Q: The target here is a DUF1797 family protein from Limosilactobacillus, possibly one domain of it, and the binder is a nanobody. The target sequence is: MDTDLSQIINRLVAMVDDRHPGVQSRMFNLYGIPLCEVQYFPKNHRFRVEKFRPEQHFEFDKLDLAAIEIYQCLEDFRESF
The starting binder sequence is: QVQLQESGGGLVQAGSSLRLACAATGSVFGIAIMGWYRQAPGKQRGMVAIILSSGYAVYADSVKGRFTISRDNAKNTVYLQMNSLKPEDTATYYCHAIQLLRIGGRLVNYEYWGQGTQVTVSS

A model of the two together, with the target as the first chain:
Amino acid sequence: MDTDLSQIINRLVAMVDDRHPGVQSRMFNLYGIPLCEVQYFPKNHRFRVEKFRPEQHFEFDKLDLAAIEIYQCLEDFRESF
Amino acid sequence: QVQLQESGGGLVQAGSSLRLACAATGSVFGIAIMGWYRQAPGKQRGMVAIILSSGYAVYADSVKGRFTISRDNAKNTVYLQMNSLKPEDTATYYCHAIQLLRIGGRLVNYEYWGQGTQVTVSS
Repeated sequence: MDTDLSQIINRLVAMVDDRHPGVQSRMFNLYGIPLCEVQYFPKNHRFRVEKFRPEQHFEFDKLDLAAIEIYQCLEDFRESF
Repeated sequence: QVQLQESGGGLVQAGSSLRLACAATGSVFGIAIMGWYRQAPGKQRGMVAIILSSGYAVYADSVKGRFTISRDNAKNTVYLQMNSLKPEDTATYYCHAIQLLRIGGRLVNYEYWGQGTQVTVSS
């Protein structure tokens, strides 16, 4: 059984494993609505999470912290209904 | 390989408290996230609470203020203190863990579930 958190973790692991030399970016949507974007900076091994509703940004040096932030972003939107 | 073993479920009256525990055994290095999910008949499994090894915790809105997740990293055990229980808290509660490892220079993740423990809250 996959959870939303497990799916988020899988996507972040894939970003780290891609070994792409430039900044990588992934969008997270619910119901067709973009809610946040994650960027991975391979040189410093850092993540930036940019939330769109409201606009906020965070930086993390750990994958699990970035994943939790994304998860909270999606859950906050679900619970607003 | 990690094994998760839940304990502490039972049948209680509304307003009562229960404390769930989940012990991780086996190859437990690298368990980054532990948590509790629950599933009632006819519903999808939903998150109750999640905790990082740092102690940072996230809760479902329906349990905030009533439930507290905690973690003993030395024992690889996560706890869920459930206060002011309501009939709608009735569910099978499942322990969940996510392990992050670096194997051969690659980052990999593994997911584990416990067998579940029943919590039944009567009115």
Which part of the target does this binder face?

A: Structures and outcomes alike come from a structure prediction model here; no assay has measured any of them. In the model, the site is two helical stretches, L5 to D17 and L63 to E79, plus the loop M1 to T3. Greasy target residues (L5, I9, V13, V16, L65, I68) form much of it, with acidic D2, D17, D64, E69 and E79 among them. The binder's CDR2 faces the second stretch and its CDR3 mostly the first, while I33 in CDR1 reaches both. Residue numbers count straight along each chain, not by an antibody scheme.

Q: The first step makes two replacements, F29S in CDR1 and N109Q in CDR3. F29 has no steady target contact; N109 packs against the target's I9 and V13 and hydrogen-bonds to N10. Would you be able to tell me whether F29S with N109Q damages the interface?

A: Yes, predicted binding suffers badly, and the model no longer places the binder reliably, so there are no new contacts to read. Glutamine is longer than asparagine and may not fit the same space, but the pair leaves the blame undivided. The parent sequence stays as it is.

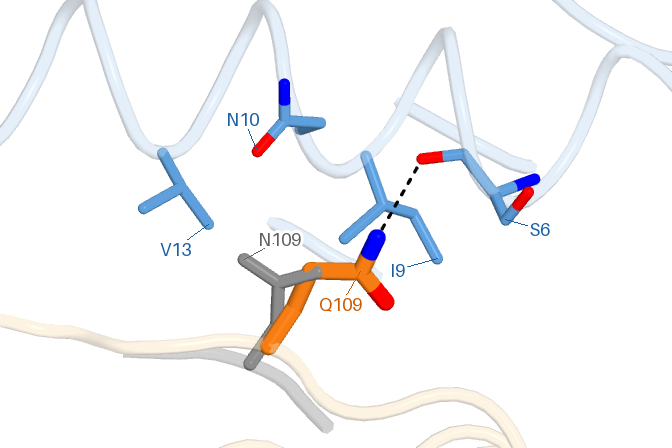
N109Q, with the old side chain in gray, the new one in orange and target residues S6, I9, N10 and V13 in blue. Here and below, any dashes link polar atoms that lie close in one sampled model; some don't hold up in repeat predictions, and the text doesn't count them.

Q: The next step is a single replacement in CDR3, R106L. R106 forms a salt bridge with the target's D17. Is this binder improved by R106L?

A: It appears so: predicted binding is better, and L106 enters the parent sequence. The leucine still packs against D17, without the charge pairing. Elsewhere, Y56 loses its hydrogen bond to Q72 and D61 its packing on E79. These contacts don't explain the gain; they show only that the salt bridge isn't essential in the model.

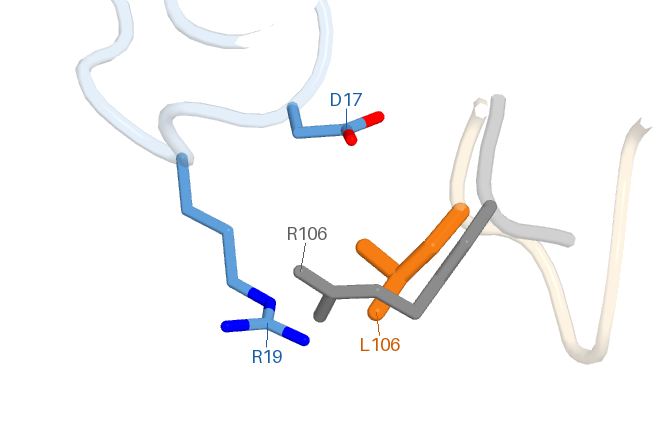
R106L beside target residues D17 and R19.

Q: Now L52P in CDR2 and L100E in CDR3. L52 packs on the target's D64, L65 and I68, while L100 lightly touches I9, V13 and L63. Characterise the effect of the two on binding to the target.

A: Unfavourable: predicted binding drops sharply, and the pose is lost. Glutamate would bring a negative charge to a greasy patch, a plausible cost, though the proline may be equally to blame. Neither replacement is kept.

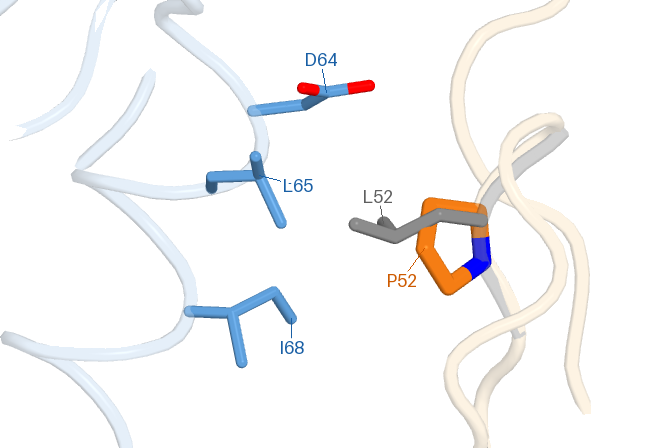
L52P laid onto the earlier design's pose, with target residues D64, L65 and I68.

Q: Two more CDR3 replacements follow, I98L and L107F. I98 packs on the target's L5, S6 and I9. L107 sits against V13 and V16, and its backbone hydrogen-bonds to D17. Is this binder a worse binder afterwards than the parent sequence is?

A: Yes, it is predicted to bind worse. L98 now meets D64 and L65, and F107 lands on Q72 and E75, far from its old partners. I50 loses L5, N109 loses V13, and E111 loses its hydrogen bond to S6. Phenylalanine may be too bulky for leucine's place, but the two effects can't be separated. The parent sequence is unchanged.

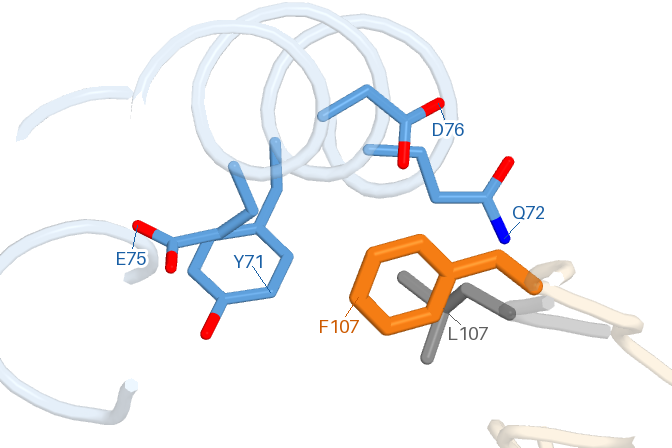
L107F, with the old binder laid onto the new pose, near target residues Y71, Q72, E75 and D76.

Q: Next come V58A in CDR2 and L106R, which restores the starting arginine. V58 packs on the target's Q72 and L106 on D17. Would you be able to tell me whether this pair damages the interface?

A: Yes, predicted binding falls steeply and no dependable pose remains. The starting design has the same arginine and still a modelled interface, so the smaller alanine, which can cover less of the target, may contribute. That isn't isolated here. L106 and V58 both stay.

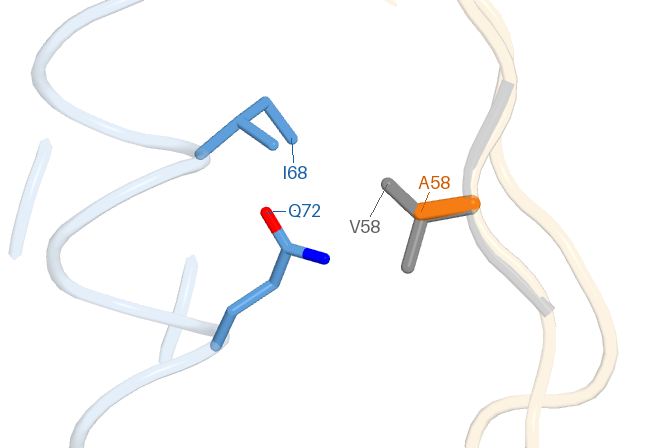
V58A laid onto the earlier design's pose, with target residues I68 and Q72.

Q: This step combines L100M and R102I, both in CDR3. L100 has light contact with the target's I9, V13 and L63, and R102 with V16. Is this binder improved by them?

A: It appears not; predicted binding is much worse. M100 packs more firmly on L63, but I102 has no steady contact and N109 loses V13. Those changes look too small to explain so large a drop. The parent sequence stands.

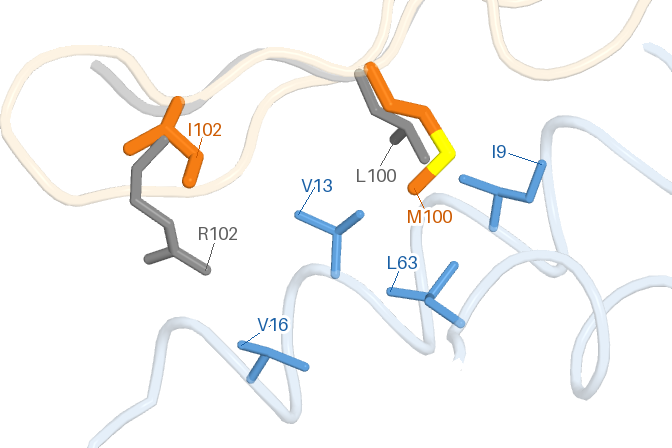
L100M and R102I near target residues I9, V13, V16 and L63.

Q: Now L106Y and N109S, again in CDR3. L106 packs on the target's D17; N109 packs on I9 and V13 and hydrogen-bonds to N10. Characterise the effect of the pair on binding.

A: Unfavourable: binding is predicted to suffer. Y106 reaches both D17 and R19, and S109 keeps the hydrogen bond to N10 but loses the packing. Y56 gains a hydrogen bond to Q72, as does the backbone of G105 to R19. Serine's smaller size may be part of the cost, but the pair hides how much. Neither is carried forward.

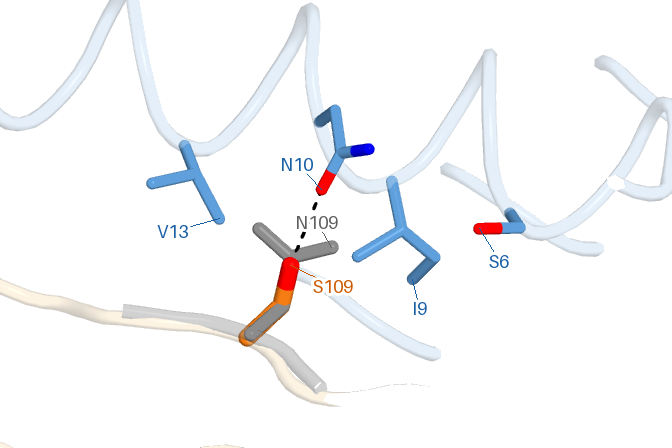
N109S near target residues S6, I9, N10 and V13.

Q: Two CDR2 replacements come next, L52A and V58L. L52 packs on the target's D64, L65 and I68, and V58 on Q72. Is this binder a worse binder with both than the parent sequence is?

A: No, it is predicted to bind better, and both join the parent sequence. A52 only grazes its old partners, while L58 packs on I68, Y71 and Q72. A32 gains packing on D64, and I33 and I50 both gain I68. The larger leucine at 58 may repay what alanine gives up, though the two aren't tested apart.

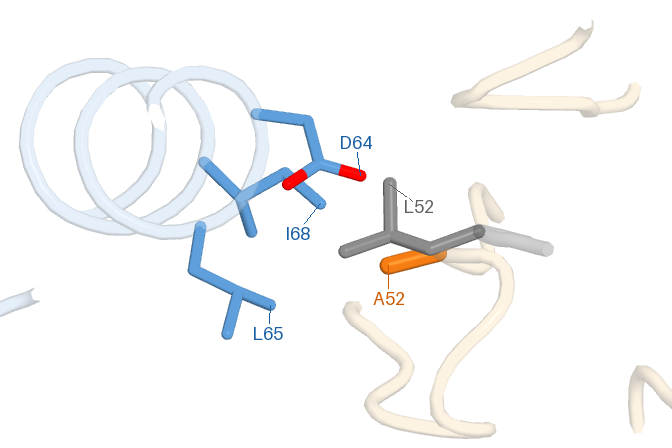
L52A near target residues D64, L65 and I68.

Q: From that parent, the step is A52V with Y56E, both in CDR2. A52 lightly touches the target's D64, L65 and I68. Y56 packs on L65 and I68 and hydrogen-bonds to Q72. Would you be able to tell me whether they damage the interface?

A: No, predicted binding roughly holds. V52 packs on D64 and I68, while E56 keeps only L65. I33 loses I68, L58 loses Y71, and E111 loses a hydrogen bond to the backbone of T3. The larger valine may offset some of these losses. With no gain, the parent sequence keeps A52 and Y56.

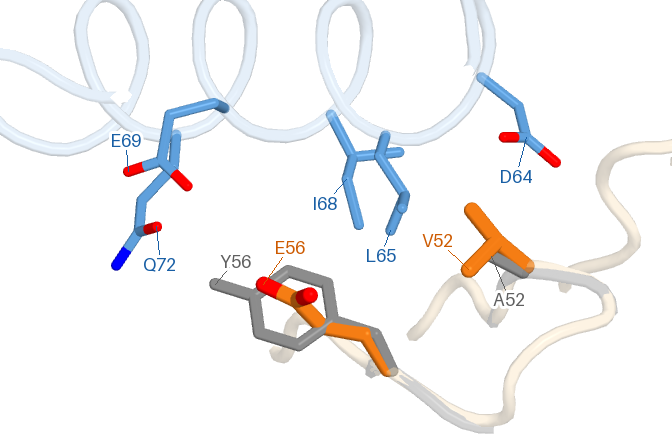
Y56E and A52V near target residues D64, L65, I68, E69 and Q72.

Q: Back in CDR3, the replacements are L100T and R102P. L100 lightly touches the target's I9, V13 and L63, and R102 lightly touches V16. Is this binder improved by them?

A: It appears not; binding is predicted to worsen. T100 grazes only I9, and P102 has no steady contact. N109 loses V13, and W113 loses its hydrogen bond to the backbone of M1. Threonine is smaller and more polar than leucine, so it may suit this greasy patch less, but proline could matter too. Both are dropped.

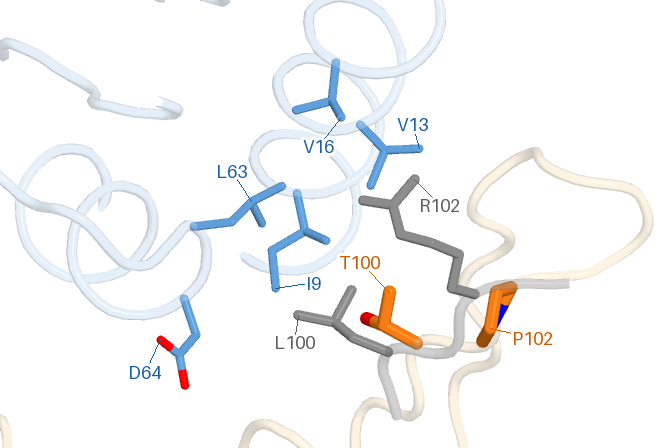
L100T and R102P near target residues I9, V13, V16, L63 and D64.

Q: Next is S53T alone, in CDR2. S53 has only a light contact with the target's D64. Characterise its effect on binding.

A: Neutral: predicted binding is essentially unaltered. T53 touches D64 just as lightly, and Y56 gains a hydrogen bond to E69. Threonine is only slightly larger than serine and equally able to hydrogen-bond, which may be why little changes. The parent sequence keeps S53.

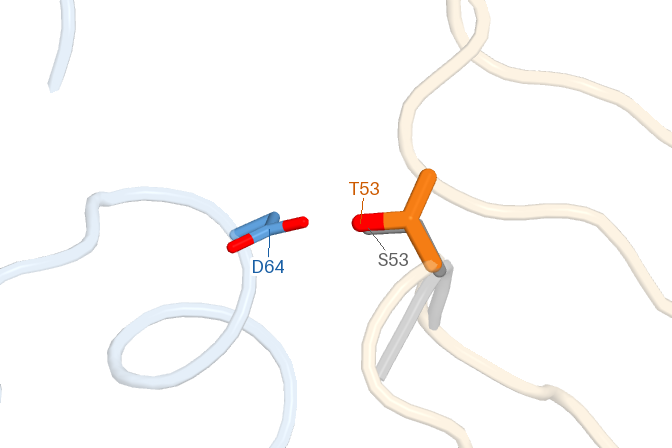
S53T beside target residue D64.

Q: This step pairs Y56R in CDR2 with N109S in CDR3. Y56 packs on the target's L65 and I68 and hydrogen-bonds to Q72; N109 packs on I9 and V13 and hydrogen-bonds to N10. Is this binder a worse binder with them than the parent sequence is?

A: No, it is predicted to bind better, and both are carried forward. R56 keeps all of the tyrosine's contacts and adds a salt bridge with E69. S109 again holds only N10, while I50 and L58 lose I68. Arginine's positive charge suits acidic E69, which may drive the gain, though the pair doesn't prove it.

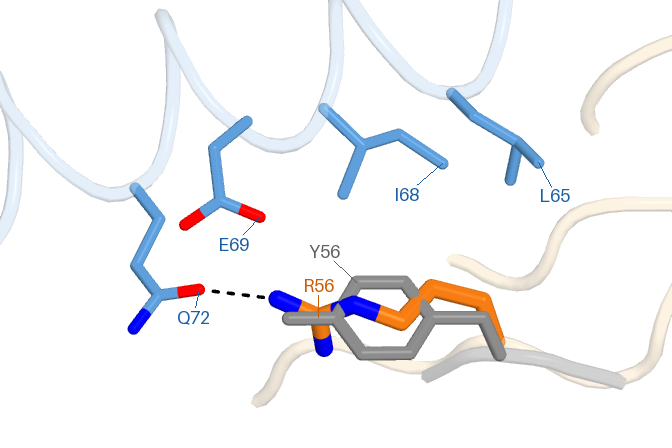
Y56R near target residues L65, I68, E69 and Q72.

Q: Now I33M in CDR1 with R102D in CDR3. I33 packs on the target's L5, D64 and I68, and R102 lightly touches V16. Would you be able to tell me whether they damage the interface?

A: Yes, predicted binding likely suffers. M33 keeps the same three partners, but D102 has no steady contact. The backbone of D61 loses its hydrogen bond to E79, and E111 loses T3. Aspartate adds negative charge facing a target site already rich in acids, a possible cost, but methionine isn't cleared. The parent sequence keeps I33 and R102.

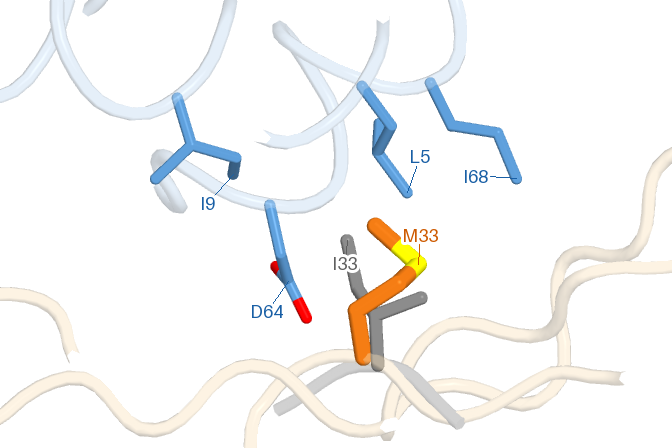
I33M near target residues L5, I9, D64 and I68.

Q: The next pair is R56Q and L106F. R56 packs on the target's L65 and I68, with a salt bridge to E69 and a hydrogen bond to Q72; L106 packs on D17. Is this binder improved by them?

A: It appears not; binding is predicted to worsen. Q56 keeps only L65, while F106 still packs on D17. Glutamine has no charge to pair with E69, which probably contributes, although the phenylalanine changes at the same time. R56 and L106 remain.

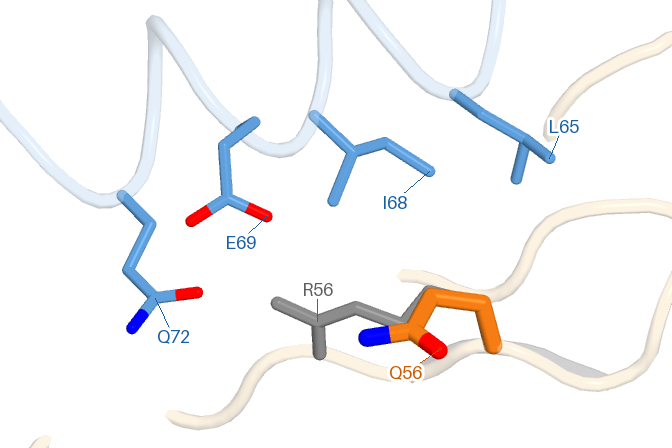
R56Q near target residues L65, I68, E69 and Q72.

Q: Two CDR3 replacements follow, R102S and E111M. R102 lightly touches the target's V16. E111 hydrogen-bonds to T3 and S6 but lies close to D2, which has the same charge. Characterise the effect of the pair on binding.

A: Neutral: predicted binding is about the same. S102 has no steady contact; M111 gives up the hydrogen bonds and packs on S6 and I9, while I98 loses S6. Greasy packing and relief from D2 may balance the lost polar contacts. The parent sequence doesn't change.

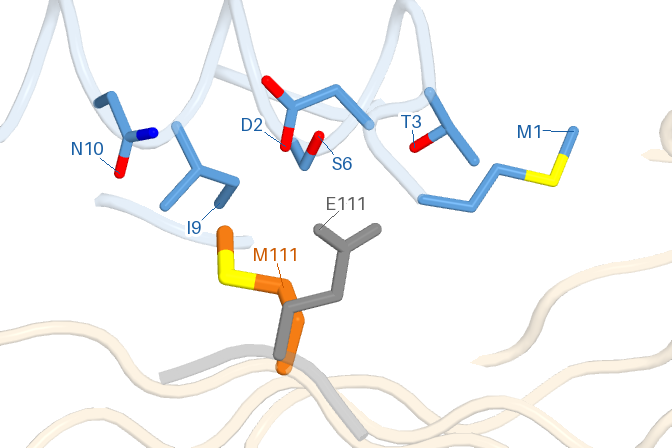
E111M near target residues M1, D2, T3, S6, I9 and N10.

Q: Here L106Y is tried alone. L106 packs on the target's D17. Is this binder a worse binder with tyrosine than the parent sequence is?

A: No, it is predicted to bind about the same. Y106 packs on D17 and also on R19, yet the wider contact brings no clear gain, and the contacts don't say why. L106 stays.

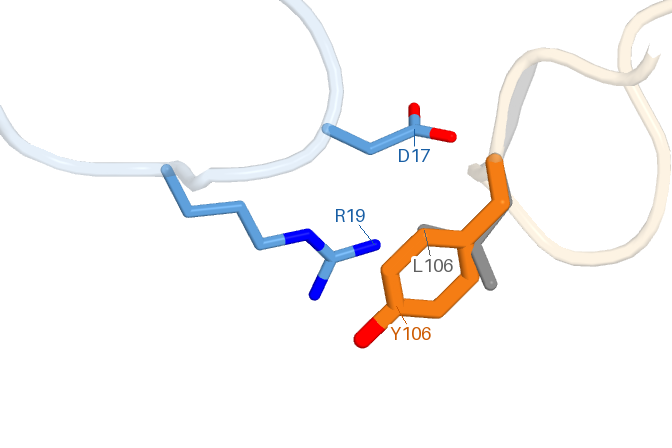
L106Y beside target residues D17 and R19.

Q: The next step joins I33H in CDR1 and L100F in CDR3. I33 packs on the target's L5, D64 and I68; L100 lightly touches I9, V13 and L63. Would you be able to tell me whether they damage the interface?

A: Yes, predicted binding collapses, with no reliable pose. Histidine is more polar than isoleucine and may sit poorly against L5 and I68, but the bulkier F100 could also be responsible. Neither is kept.

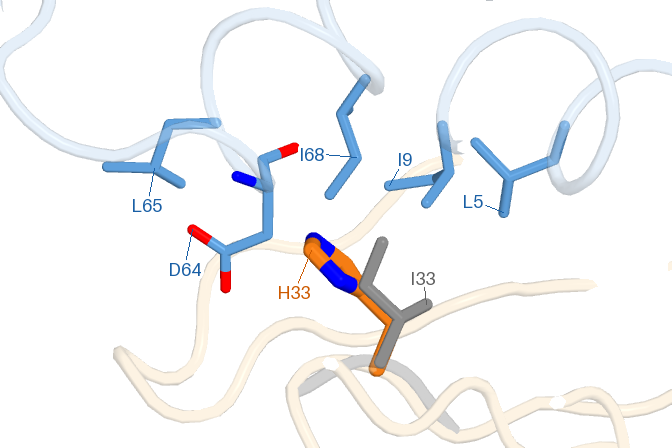
I33H laid onto the earlier design's pose, with target residues L5, I9, D64, L65 and I68.

Q: And S54G in CDR2 with L107R in CDR3? S54 lightly touches the target's L65. L107 packs on V13 and V16, and its backbone hydrogen-bonds to D17. Is this binder improved by them?

A: It appears not; predicted binding is far worse. G54 has no steady contact. R107 keeps V16 and the backbone bond to D17 but loses V13. I50 loses L5, E111 loses S6, and W113 loses the backbone of M1. A charged side chain probably suits the valines poorly, though the glycine isn't ruled out.

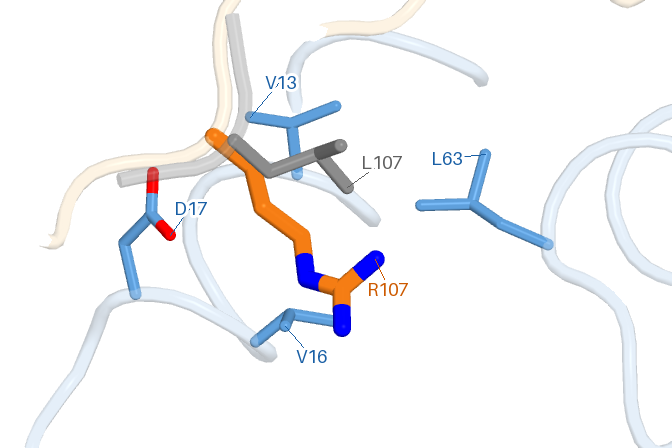
L107R near target residues V13, V16, D17 and L63.

Q: Which sequence is the overall best, then?

A: It is the parent sequence formed at the Y56R and N109S step, which also carries R106L, L52A and V58L. It is predicted to bind far better than the start, with a confidently modelled interface. The final sequence is: QVQLQESGGGLVQAGSSLRLACAATGSVFGIAIMGWYRQAPGKQRGMVAIIASSGRALYADSVKGRFTISRDNAKNTVYLQMNSLKPEDTATYYCHAIQLLRIGGLLVSYEYWGQGTQVTVSS

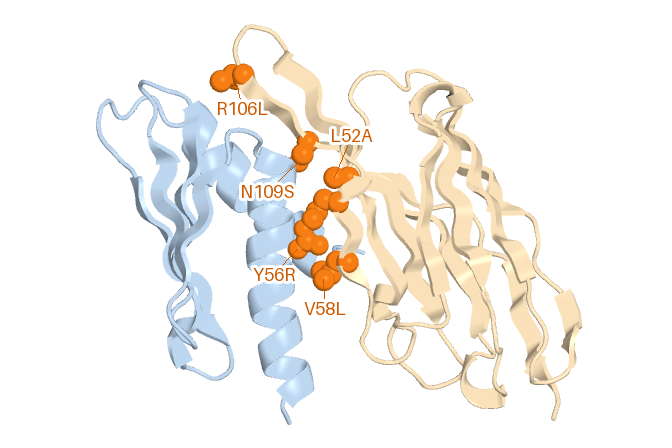
The whole final complex, with the target in pale blue, the binder in pale orange and the side chains that differ from the start as orange spheres.

Q: What does this target want from a binder?

A: The predictions favor a greasy core with polar contacts around it. I33 and I98 meet L5, and L107 covers V13 and V16. Every replacement tried at these three positions is in a losing pair, so keeping them looks sensible, though none is tested alone. The same holds for L100, despite its light contact.

In CDR2, the predictions favor a small residue at 52 alongside leucine at 58, and arginine at 56, where it can pair with E69 and still pack on L65 and I68. At 106, leucine beats arginine in a clean single test and tyrosine does equally well, so a charge facing D17 isn't needed. At 109, serine keeps the bond to N10, but it appears in one better pair and one worse, so its own value is unsettled. Position 111 seems to tolerate either glutamate or methionine, judging by one neutral pair.

What to avoid, with the doubt that paired replacements leave, is charge or extra bulk at 107, polar side chains at 33 and 100, and proline at 52. I50 and the framework contacts Y37, R45, M47, D61 and W113 are never varied, so their importance is inferred from the modelled contacts alone.